The target was the CprB tetracyclin repressor-like C-terminal domain-containing protein from Nocardia, and the binder was a 63-residue minibinder.

Target sequence: MPALEACIGITYVVADLSMNDAMVGAMLKLTHQIGDYRGAQGDNIAKVWGETYRLLAERAIAQGDLDSELDADVVGILLQQLTAGVHIVAVGTETMDQMATRMERAWYFLLPSLVPPEKLSYFREFAARRLRRYVVT

Starting design: MSETEREKLKRNYRNYYRAAKKLVPYIADFLERHGGDTDALFRDEEFKRILRELKAAFAAYTS

The two are predicted to dock like this:
């Protein structure tokens, strides 16, 4: 099961939905920037989404696609920060059309520290192919 | 605001959070099963249904 490919794919799917679906964009803005001021006790969307990233990271380590020395908790939080941060910056600077490009650049930068050296070229190309889907010229 | 209106708001909020919590786990499971194929995800009927339900619940909660 290609868990690291799923991690990369999710970040592009979230970017796509944010860029192309106004209601999803509004939902993410509420979740990331304001928090839940109308609070149902015990409900936490961000926590559930973060747990998903952590579980993917655990599986990616077990598959040998992430370095065995990495901490799945740390990688999971990194992925959550990446998806949230790209959205927050894009909203705040009115550059939503650049989210997918910025996501690919982030993966390009991060992958050398995440994957075994022999797998770097594959994952960089995998991420770049996802970008070609979303770039508007 | 009446107590009935307050209880409706709490129910709408709970429904929205329940729907929203499903989104990323579904995407993760689908992509693991399909080699990270995001194009296949956007054609998936269950994903489309999840997204429609989430948007309806968000609209109800924020109305």
């Amino acid at each position: 099961m290609p868990a690291l490919e799923a991690c990369i794919g999710i970040t592009y799917v979230v970017a796509d939905l944010s860029m192309n679906d106004a209601m999803v964009g509004a939902m993410l803005k509420l979740t990331h920037q304001i928090g839940d001021y109308r609070g149902a006790q015990g409900d936490n969307i961000a926590k559930v989404w973060g747990e998903t990233y952590r579980l993917l990271a655990e599986r990616a380590i077990a598959q040998g696609d992430l370095d065995s020395e990495l901490d799945a908790d740390v990688v999971g939080i990194l992925l959550q920060q990446l998806t949230a941060g790209v959205h927050i910056v894009a909203v705040g600077t009115e550059t939503m059309d650049q989210m997918a490009t910025r996501m690919e650049r982030a993966w390009y930068f991060l992958l050398p520290s995440l994957v075994p050296p022999e797998k770097l070229s594959y994952f960089r190309e995998f991420a770049a192919r996802r970008l070609r889907r979303y770039v508007v010229t | 605001m009446s107590e009935t209106e307050r209880e409706k708001l709490k129910r709408n909020y709970r429904n929205y959070y329940r729907a929203a919590k499903k989104l990323v786990p579904y995407i993760a499971d689908f992509l693991e099963r399909h080699g990270g194929d995001t194009d296949a995800l956007f054609r998936d009927e269950e994903f489309k249904r999840i997204l429609r339900e989430l948007k309806a619940a968000f609209a109800a909660y924020t109305s």

Structures and binding effects alike were computed with a model, not measured.

## R14K and V24I

R14K with V24I: binding was predicted to improve over the starting design, and the mutant became the working design. Both positions lay on the binder's first helix. Residue 14 had no lasting contact with the target as either arginine or lysine. Val24 had rested on the target's Trp49 and Thr52; Ile24 kept both and added Tyr53. Isoleucine's extra carbon probably suited this largely nonpolar patch, but the edits were made together, so their shares could not be separated.

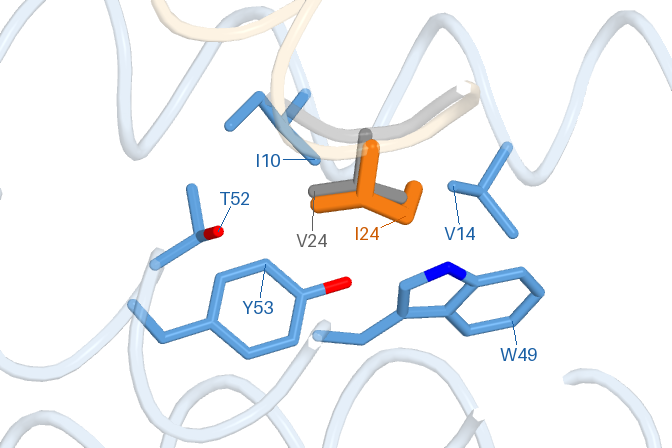
Close-up of V24I, with the old side chain in gray, the new one in orange and the target's Trp49, Thr52 and Tyr53 among the residues in blue. In every panel, a dashed line is a polar contact in that particular model; only those that persist from model to model count as bonds in the text.

## Y13I

Relative to the working design, Y13I seemed to disfavor complex formation strongly, by prediction, and it was not kept. Tyr13, on the binder's first helix, had only grazed the target's Arg38, and Ile13 lost even that. Nearby, binder Tyr17 let go of the target's Asp43 and binder Lys55 of Asp21, while binder Tyr16 swapped its contact with Ile45 for a hydrogen bond to Thr31. Isoleucine has neither an aromatic ring nor a hydroxyl, which may have mattered here, but the one light contact lost at position 13 does not explain so large a drop.

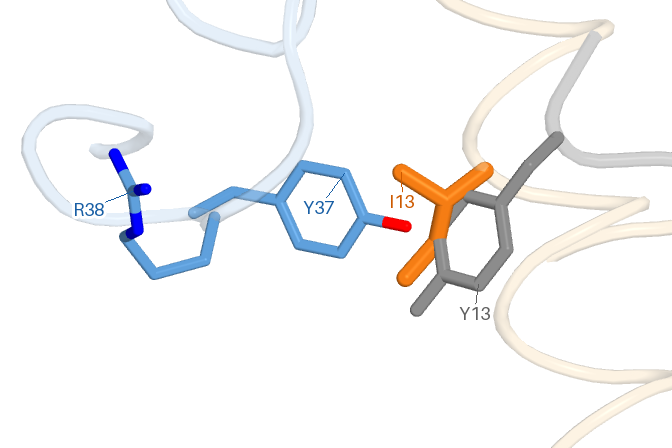
Close-up of Y13I beside the target's Tyr37 and Arg38.

## Y61Q

Y61Q was predicted to be a wash, and the working design stayed as it was. Tyr61 sat near the end of the binder's third helix and touched the target's Leu30 only lightly; Gln61 touched Arg38 just as lightly. Elsewhere, binder Tyr17 and Ile24 gained contact with the target's Val48, while the hydrogen bond from the binder's Ala20 backbone to Trp49 was lost. With so little contact before or after, the side chain at position 61 probably contributed little in this setting.

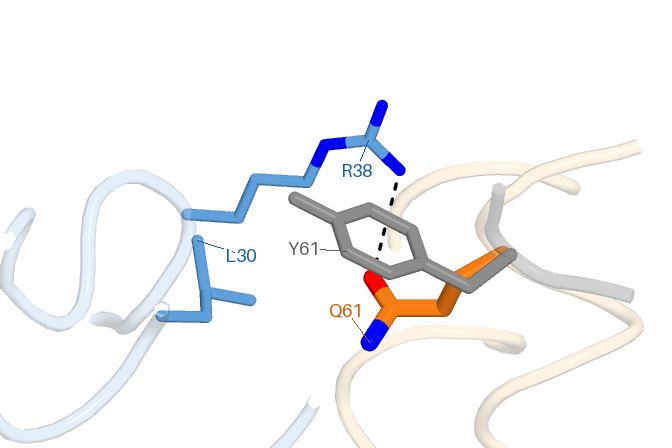
Close-up of Y61Q with the target's Leu30 and Arg38.

## I24K and P25M

Under I24K and P25M, predicted binding was about the same, and the pair was not carried forward. Both residues were on the binder's first helix. Ile24 had lain against the target's Trp49, Thr52 and Tyr53. Lys24 kept Trp49, reached Val48 and formed a hydrogen bond to the backbone of Ile45. Pro25 had made only slight contacts, and Met25 made none that lasted. Lysine's long carbon chain may have preserved some nonpolar contact while its charged end found a polar partner, which would fit the even result.

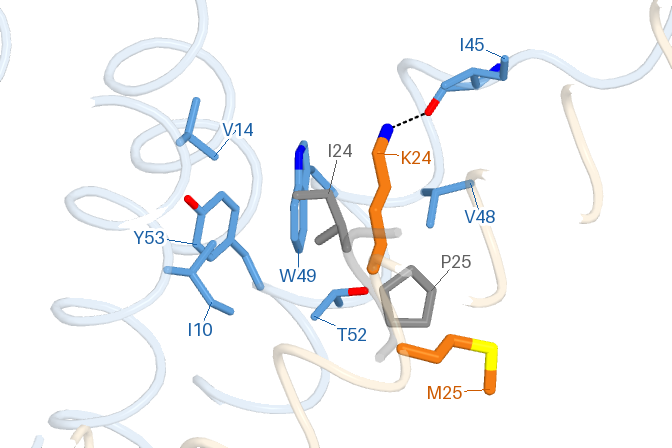
Close-up of I24K and P25M near the target's Ile45, Val48, Trp49 and Thr52.

## Y16F and K55W

The model had Y16F with K55W greatly weakening the interface with the target, so the working design was retained. Tyr16, on the binder's first helix, had covered the target's Met27 and Ile45; Phe16 kept Met27 but traded Ile45 for Leu30 and Thr31. On the third helix, Lys55 had formed a salt bridge with the target's Asp21. Trp55 still lay against Asp21 and Met23, but without the charge pairing. Losing that attraction was probably costly, though nothing here separated it from the change at position 16.

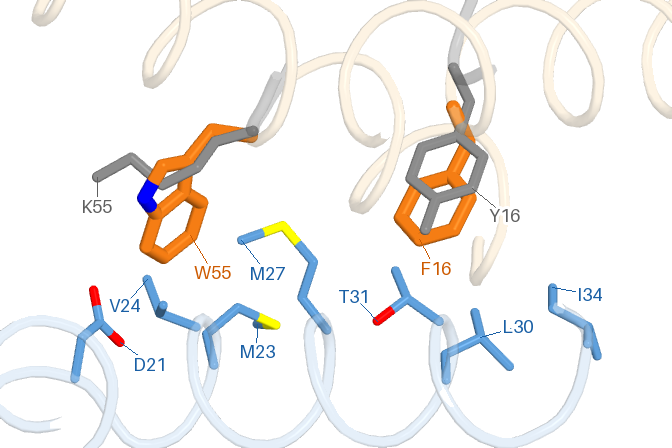
Close-up of Y16F and K55W with the target's Asp21, Met23, Met27 and Leu30.

## Y16K

Y16K: binding was predicted to deteriorate sharply versus the working design, which therefore stood. This edit changed position 16 alone. Tyr16 had rested on the target's Met27 and Ile45, and Lys16 held no lasting contact with either. Around it, binder Tyr17 lost the target's Asp43, Ala20 lost Ile45 and Lys55 lost its contact with Asp21, while binder Phe58 gained Leu30. A charged lysine was likely a poor replacement for an aromatic ring against such nonpolar side chains.

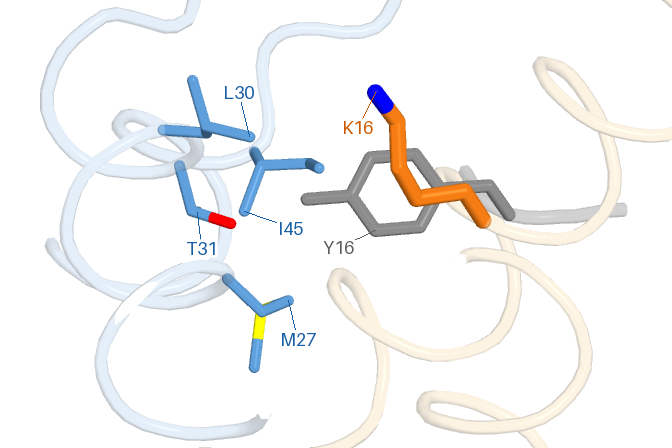
Close-up of Y16K near the target's Met27, Leu30, Thr31 and Ile45.

## L31K

Relative to the working design, L31K seemed to disfavor complex formation by a wide margin, again by prediction, and it was dropped. Leu31, toward the end of the binder's first helix, had nestled against the target's Ala6, Gly9 and Ile10. Lys31 still met Ala6 and Gly9 but lost Ile10. Further along the same helix, binder Ala28 also lost the target's Leu56 and Glu32 lost Ala3. The likely reason is that this nonpolar pocket offered lysine's charge no partner.

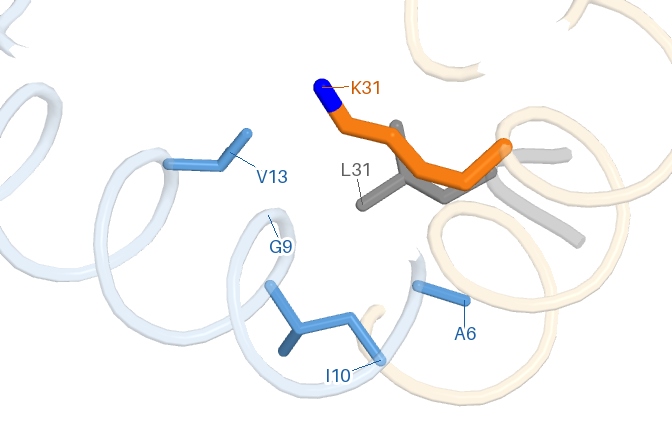
Close-up of L31K with the target's Ala6, Gly9, Ile10 and Val13.

## L41F

L41F was predicted to be an improvement, and it was carried forward into a new working design. Position 41 lay on the binder's second helix, where both the old leucine and the new phenylalanine rested on the target's Val13. Elsewhere, binder Tyr13 gained a hydrogen bond to the backbone of the target's Asp43, and binder Tyr17 and Ile24 gained Val48. In exchange, the Ala20 backbone lost its hydrogen bond to Trp49. Phenylalanine's larger nonpolar surface may have helped beside Val13, although the contact list at position 41 did not change.

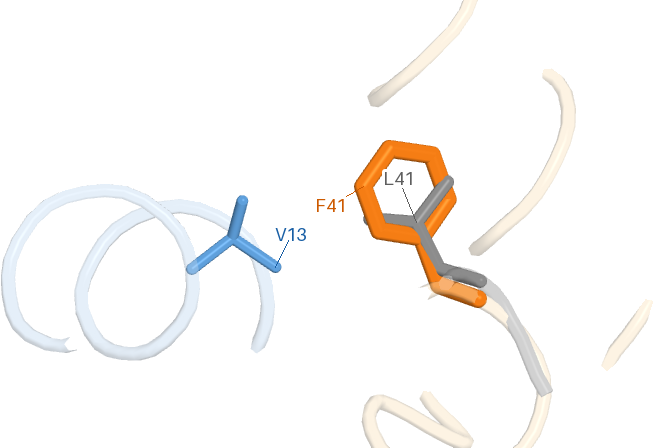
Close-up of L41F against the target's Val13.

## F41I and F42Y

Under F41I and F42Y, predicted binding was worse, and the working design kept both phenylalanines. These neighbors were on the binder's second helix. Ile41 only brushed the target's Val13, which Phe41 had covered. Phe42 had lain against Val13, Asp16, Leu17 and Arg133; Tyr42 instead contacted Asp16 and Tyr134 and formed hydrogen bonds to both. The new polar bonds probably did not repay the nonpolar contact lost across the two positions, and the cost could not be assigned to either one.

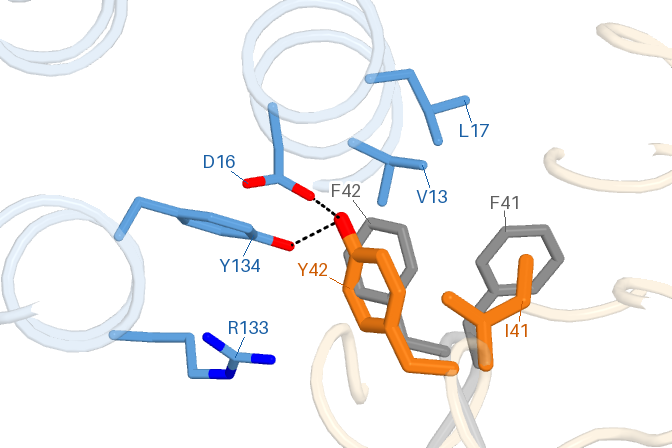
Close-up of F41I and F42Y with the target's Val13, Asp16, Leu17 and Tyr134.

## G36M and F42V

The model had G36M with F42V greatly weakening the interface with the target, and neither edit was kept. Gly36, in the loop between the binder's first two helices, had made only faint contacts. Met36 gained many, meeting the target's Gly9, Tyr12, Phe126, Arg130 and Tyr134. Val42, however, lost everything Phe42 had touched and met only Val136. Binder Thr38 also came away from Gly9, and binder Glu32 from Arg59. Valine was probably too small to replace the phenylalanine ring, but the effect of Met36 remained unseparated.

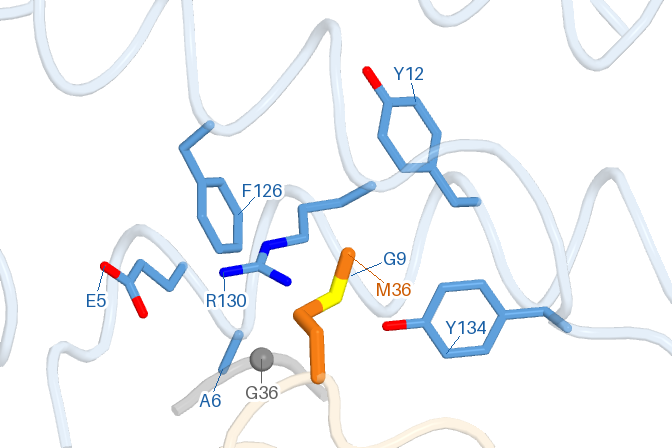
Close-up of G36M with the target's Gly9, Tyr12, Phe126, Arg130 and Tyr134.

## I24V and K55E

I24V with K55E: binding was predicted to deteriorate versus the working design, which was left unchanged. Val24, on the binder's first helix, met the same target residues as Ile24: Val48, Trp49 and Thr52. On the third helix, Lys55 had paired with the target's Asp21. Glu55 still lay near Met23 and Met27 but placed a second negative charge close to that aspartate. Repulsion between the like charges was a probable cause, though the smaller side chain at position 24 may have contributed.

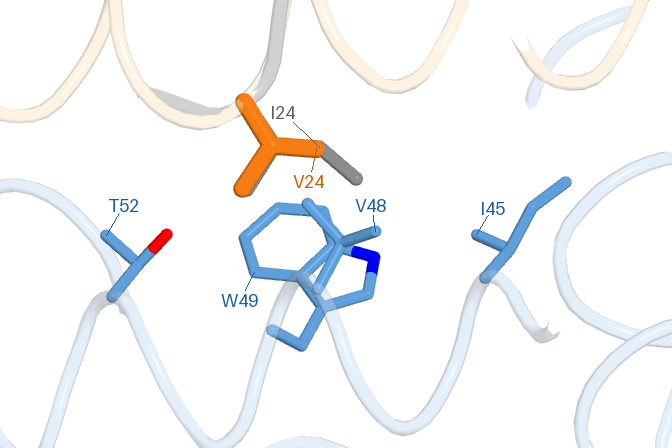
Close-up of I24V near the target's Ile45, Val48, Trp49 and Thr52.

## G35Y and F41Y

Relative to the working design, G35Y with F41Y seemed to disfavor complex formation, as predicted, and the pair was set aside. Gly35, in the binder's first loop, had made only passing contacts; Tyr35 settled against the target's Pro2. On the second helix, Tyr41 kept Val13, added Leu17 and formed a hydrogen bond to Asp16. Its neighbor, binder Phe42, lost both Val13 and Leu17. The new contacts may simply have displaced good nonpolar ones, and the two edits could not be told apart.

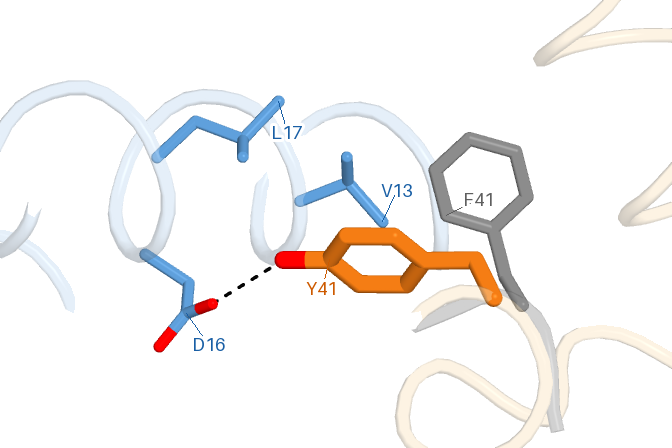
Close-up of F41Y with the target's Val13, Asp16 and Leu17.

## L51V and F58L

L51V with F58L was predicted to be a large setback, and the working design remained in place. Both positions were on the binder's third helix. Leu51 had touched the target only lightly, and Val51 did not hold any contact. Phe58 had lain against the target's Met23, Ala26 and Met27; Leu58 lost all three. Binder Tyr16 also moved from Ile45 to Leu30. Leucine is nonpolar too, so the missing size and aromatic ring were the likelier problem at position 58, with some share possibly due to L51V.

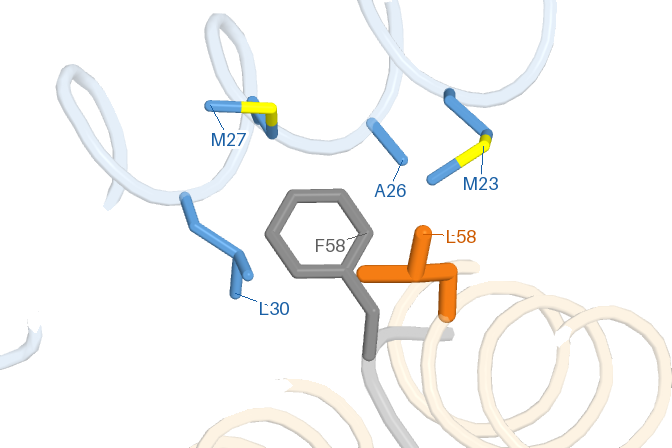
Close-up of F58L with the target's Met23, Ala26, Met27 and Leu30.

## F58R and Y61F

Under F58R and Y61F, predicted binding was far worse, and neither edit entered the working design. On the binder's third helix, Arg58 kept only a faint touch on the target's Met27 where Phe58 had also covered Met23 and Ala26. Phe61 exchanged Arg38 for Met27 and Leu30. Binder Tyr13 lost its hydrogen bond to the backbone of Asp43 as well. A charged arginine was probably ill suited to the methionine-rich surface, and the contacts gained by Phe61 did not make up for the loss.

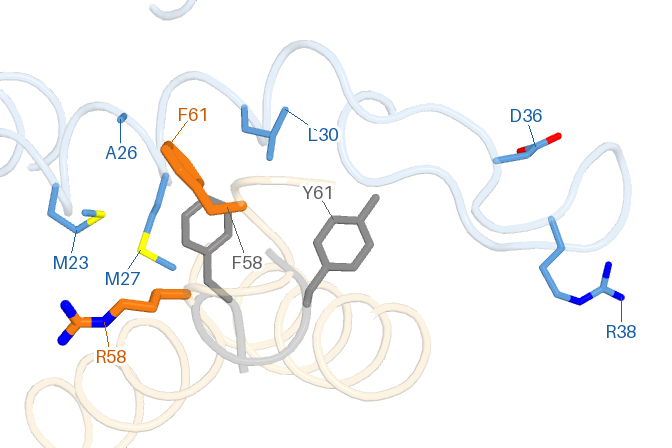
Close-up of F58R and Y61F with the target's Met23, Ala26, Met27, Leu30 and Arg38.

## G36K and F42W

The model had G36K with F42W weakening the interface with the target, so the working design was kept. In the first loop, Lys36 only grazed the target's Met1. On the second helix, Trp42 held on to Val13, Asp16 and Leu17 but exchanged Arg133 for Tyr134. Binder Thr38 lost both Gly9 and Val13, and binder Ala28 lost Leu56. Since tryptophan preserved most contacts at position 42, the side chain added at the glycine may have disturbed its surroundings, but the pair left this open.

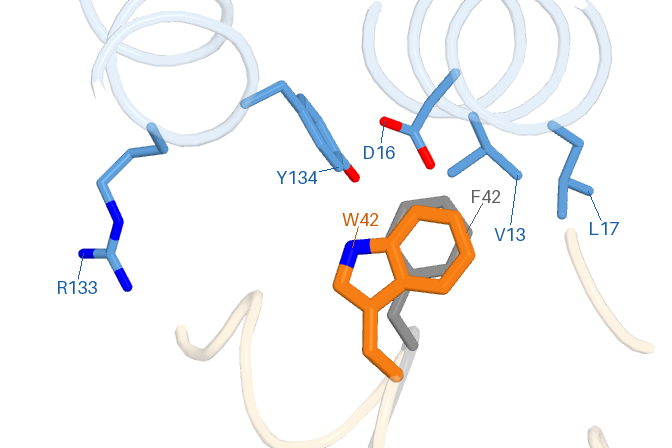
Close-up of F42W with the target's Val13, Asp16, Leu17, Arg133 and Tyr134.

## P25R

P25R: binding was predicted to hold about steady versus the working design, and the edit was not carried forward. Pro25, on the binder's first helix, had rested on the target's Val48, whereas Arg25 made no contact that lasted. Binder Ile27 gained Ile10, while binder Ala28 lost Leu56 and Lys55 lost Met27. Position 25 probably lay at the margin of the interface, where even a charged side chain cost little.

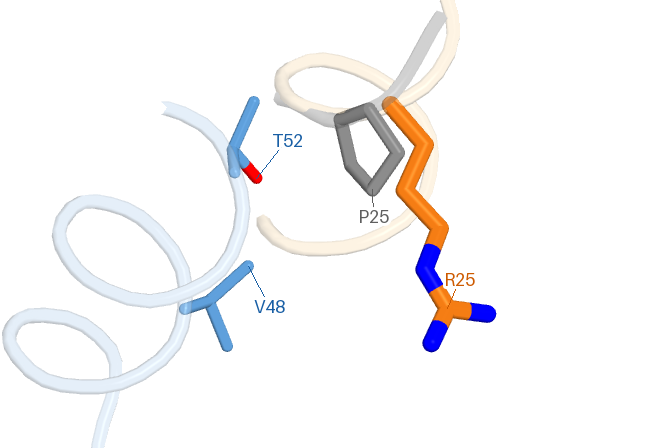
Close-up of P25R near the target's Val48 and Thr52.

## G36E

Relative to the working design, G36E seemed to disfavor complex formation strongly, by prediction, and Gly36 was retained. This edit stood alone. Glu36 lay against the target's Phe126 and formed a salt bridge with Arg129, contacts that glycine could not offer. Yet binder Ile27 lost Val13, Glu32 lost Arg59 and Thr38 lost Gly9. The added bulk in this tight loop probably disturbed neighboring contacts worth more than the new charge pair.

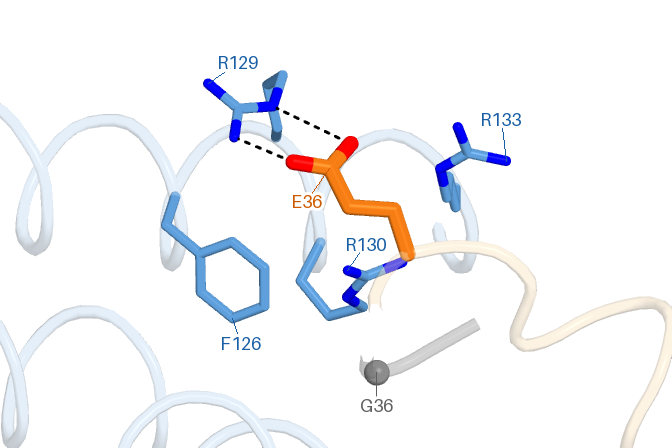
Close-up of G36E, with the old binder laid onto the new pose, near the target's Phe126, Arg129 and Arg130.

## A28F

A28F was predicted to be a large setback, and the working design kept its alanine. Ala28, on the binder's first helix, had rested on the target's Leu56. Phe28 reached Ile10, Trp49, Thr52 and Tyr53 as well, while binder Ile24 lost Thr52. More contacts did not mean better predicted binding here. The likely reason is size: a large ring was forced in where a small side chain had fitted.

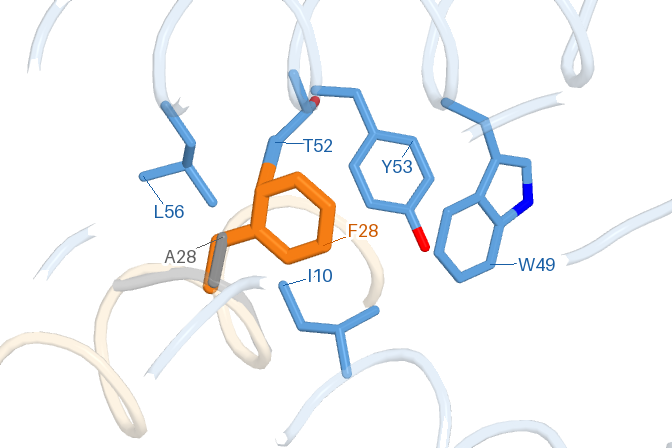
Close-up of A28F with the target's Ile10, Trp49, Thr52, Tyr53 and Leu56.

## G36F and F58V

Under G36F and F58V, predicted binding was far worse, and the working design was again unchanged. Phe36, in the first loop, met the target's Gly9, Phe126 and Arg130. On the third helix, Val58 still touched Met23, Ala26 and Met27, as Phe58 had. Binder Tyr16 gained hydrogen bonds to Thr31 and the backbone of Met27, but Thr38 lost Gly9, Ala28 lost Leu56 and Lys21 lost Val48. Bulk at position 36 and the smaller side chain at 58 were both plausible causes.

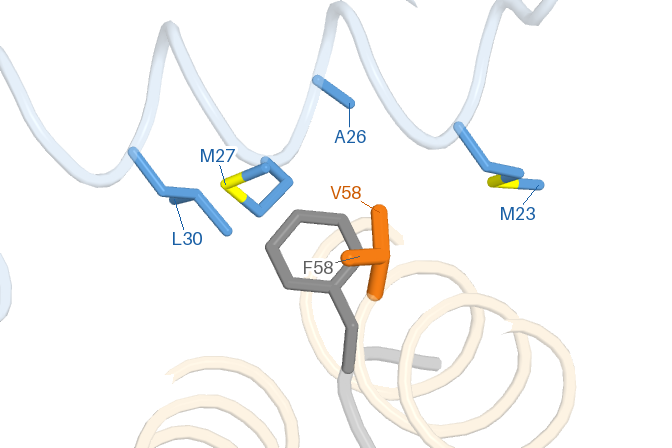
Close-up of F58V with the target's Met23, Ala26, Met27 and Leu30.

## Final design

The best design overall carried R14K, V24I and L41F, and its binding was predicted to be far better than that of the starting design.

Final design: MSETEREKLKRNYKNYYRAAKKLIPYIADFLERHGGDTDAFFRDEEFKRILRELKAAFAAYTS

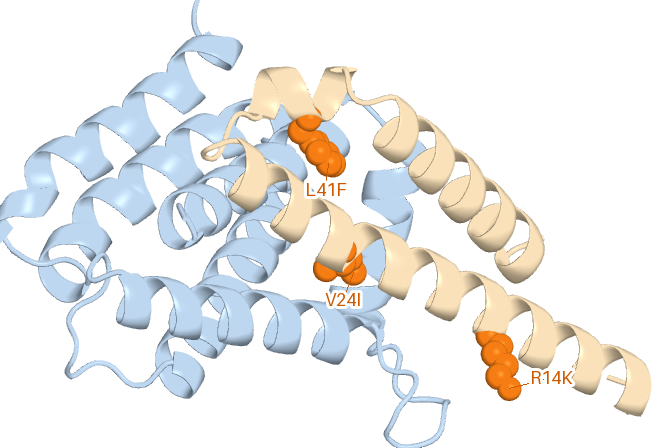
The whole final complex, with the target in pale blue, the binder in pale orange and the side chains that differ from the start as orange spheres.

## What this target wants from a binder

The predictions favored a mostly nonpolar binder face with a few well-placed charges. On the first helix, they favored tyrosine at 13 and 16 and leucine at 31. Lysine failed badly at both 16 and 31. Whether Tyr16 needs its hydroxyl stayed unresolved, because Y16F was tried only with K55W. Isoleucine served well at 24 against the target's Val48, Trp49 and Thr52, although lysine there, paired with P25M, came out about even. Alanine was favored at 28, where phenylalanine was too costly.

On the second helix, phenylalanine was favored at 41, beside Val13, and at 42, beside Val13, Asp16 and Leu17. L41F improved the prediction by itself; the later replacements at both positions fared worse, but always with a partner edit. On the third helix, Phe58 covered Met23, Ala26 and Met27, and leucine, arginine and valine each came with a large predicted loss, again in pairs.

Among the charges, Lys55 facing Asp21 looked worth keeping, since both paired edits that removed it did worse. The salt bridges from Glu32 to Arg59 and from Asp39 to Arg133 were present in the final design but never tested directly.

The predictions advised against side chains at Gly36: glutamate failed alone, and methionine, lysine and phenylalanine failed in pairs, each time with Thr38 losing Gly9. Positions 25 and 61 looked more permissive. Above all, new contacts were a poor guide when they came at the expense of a fit already in place.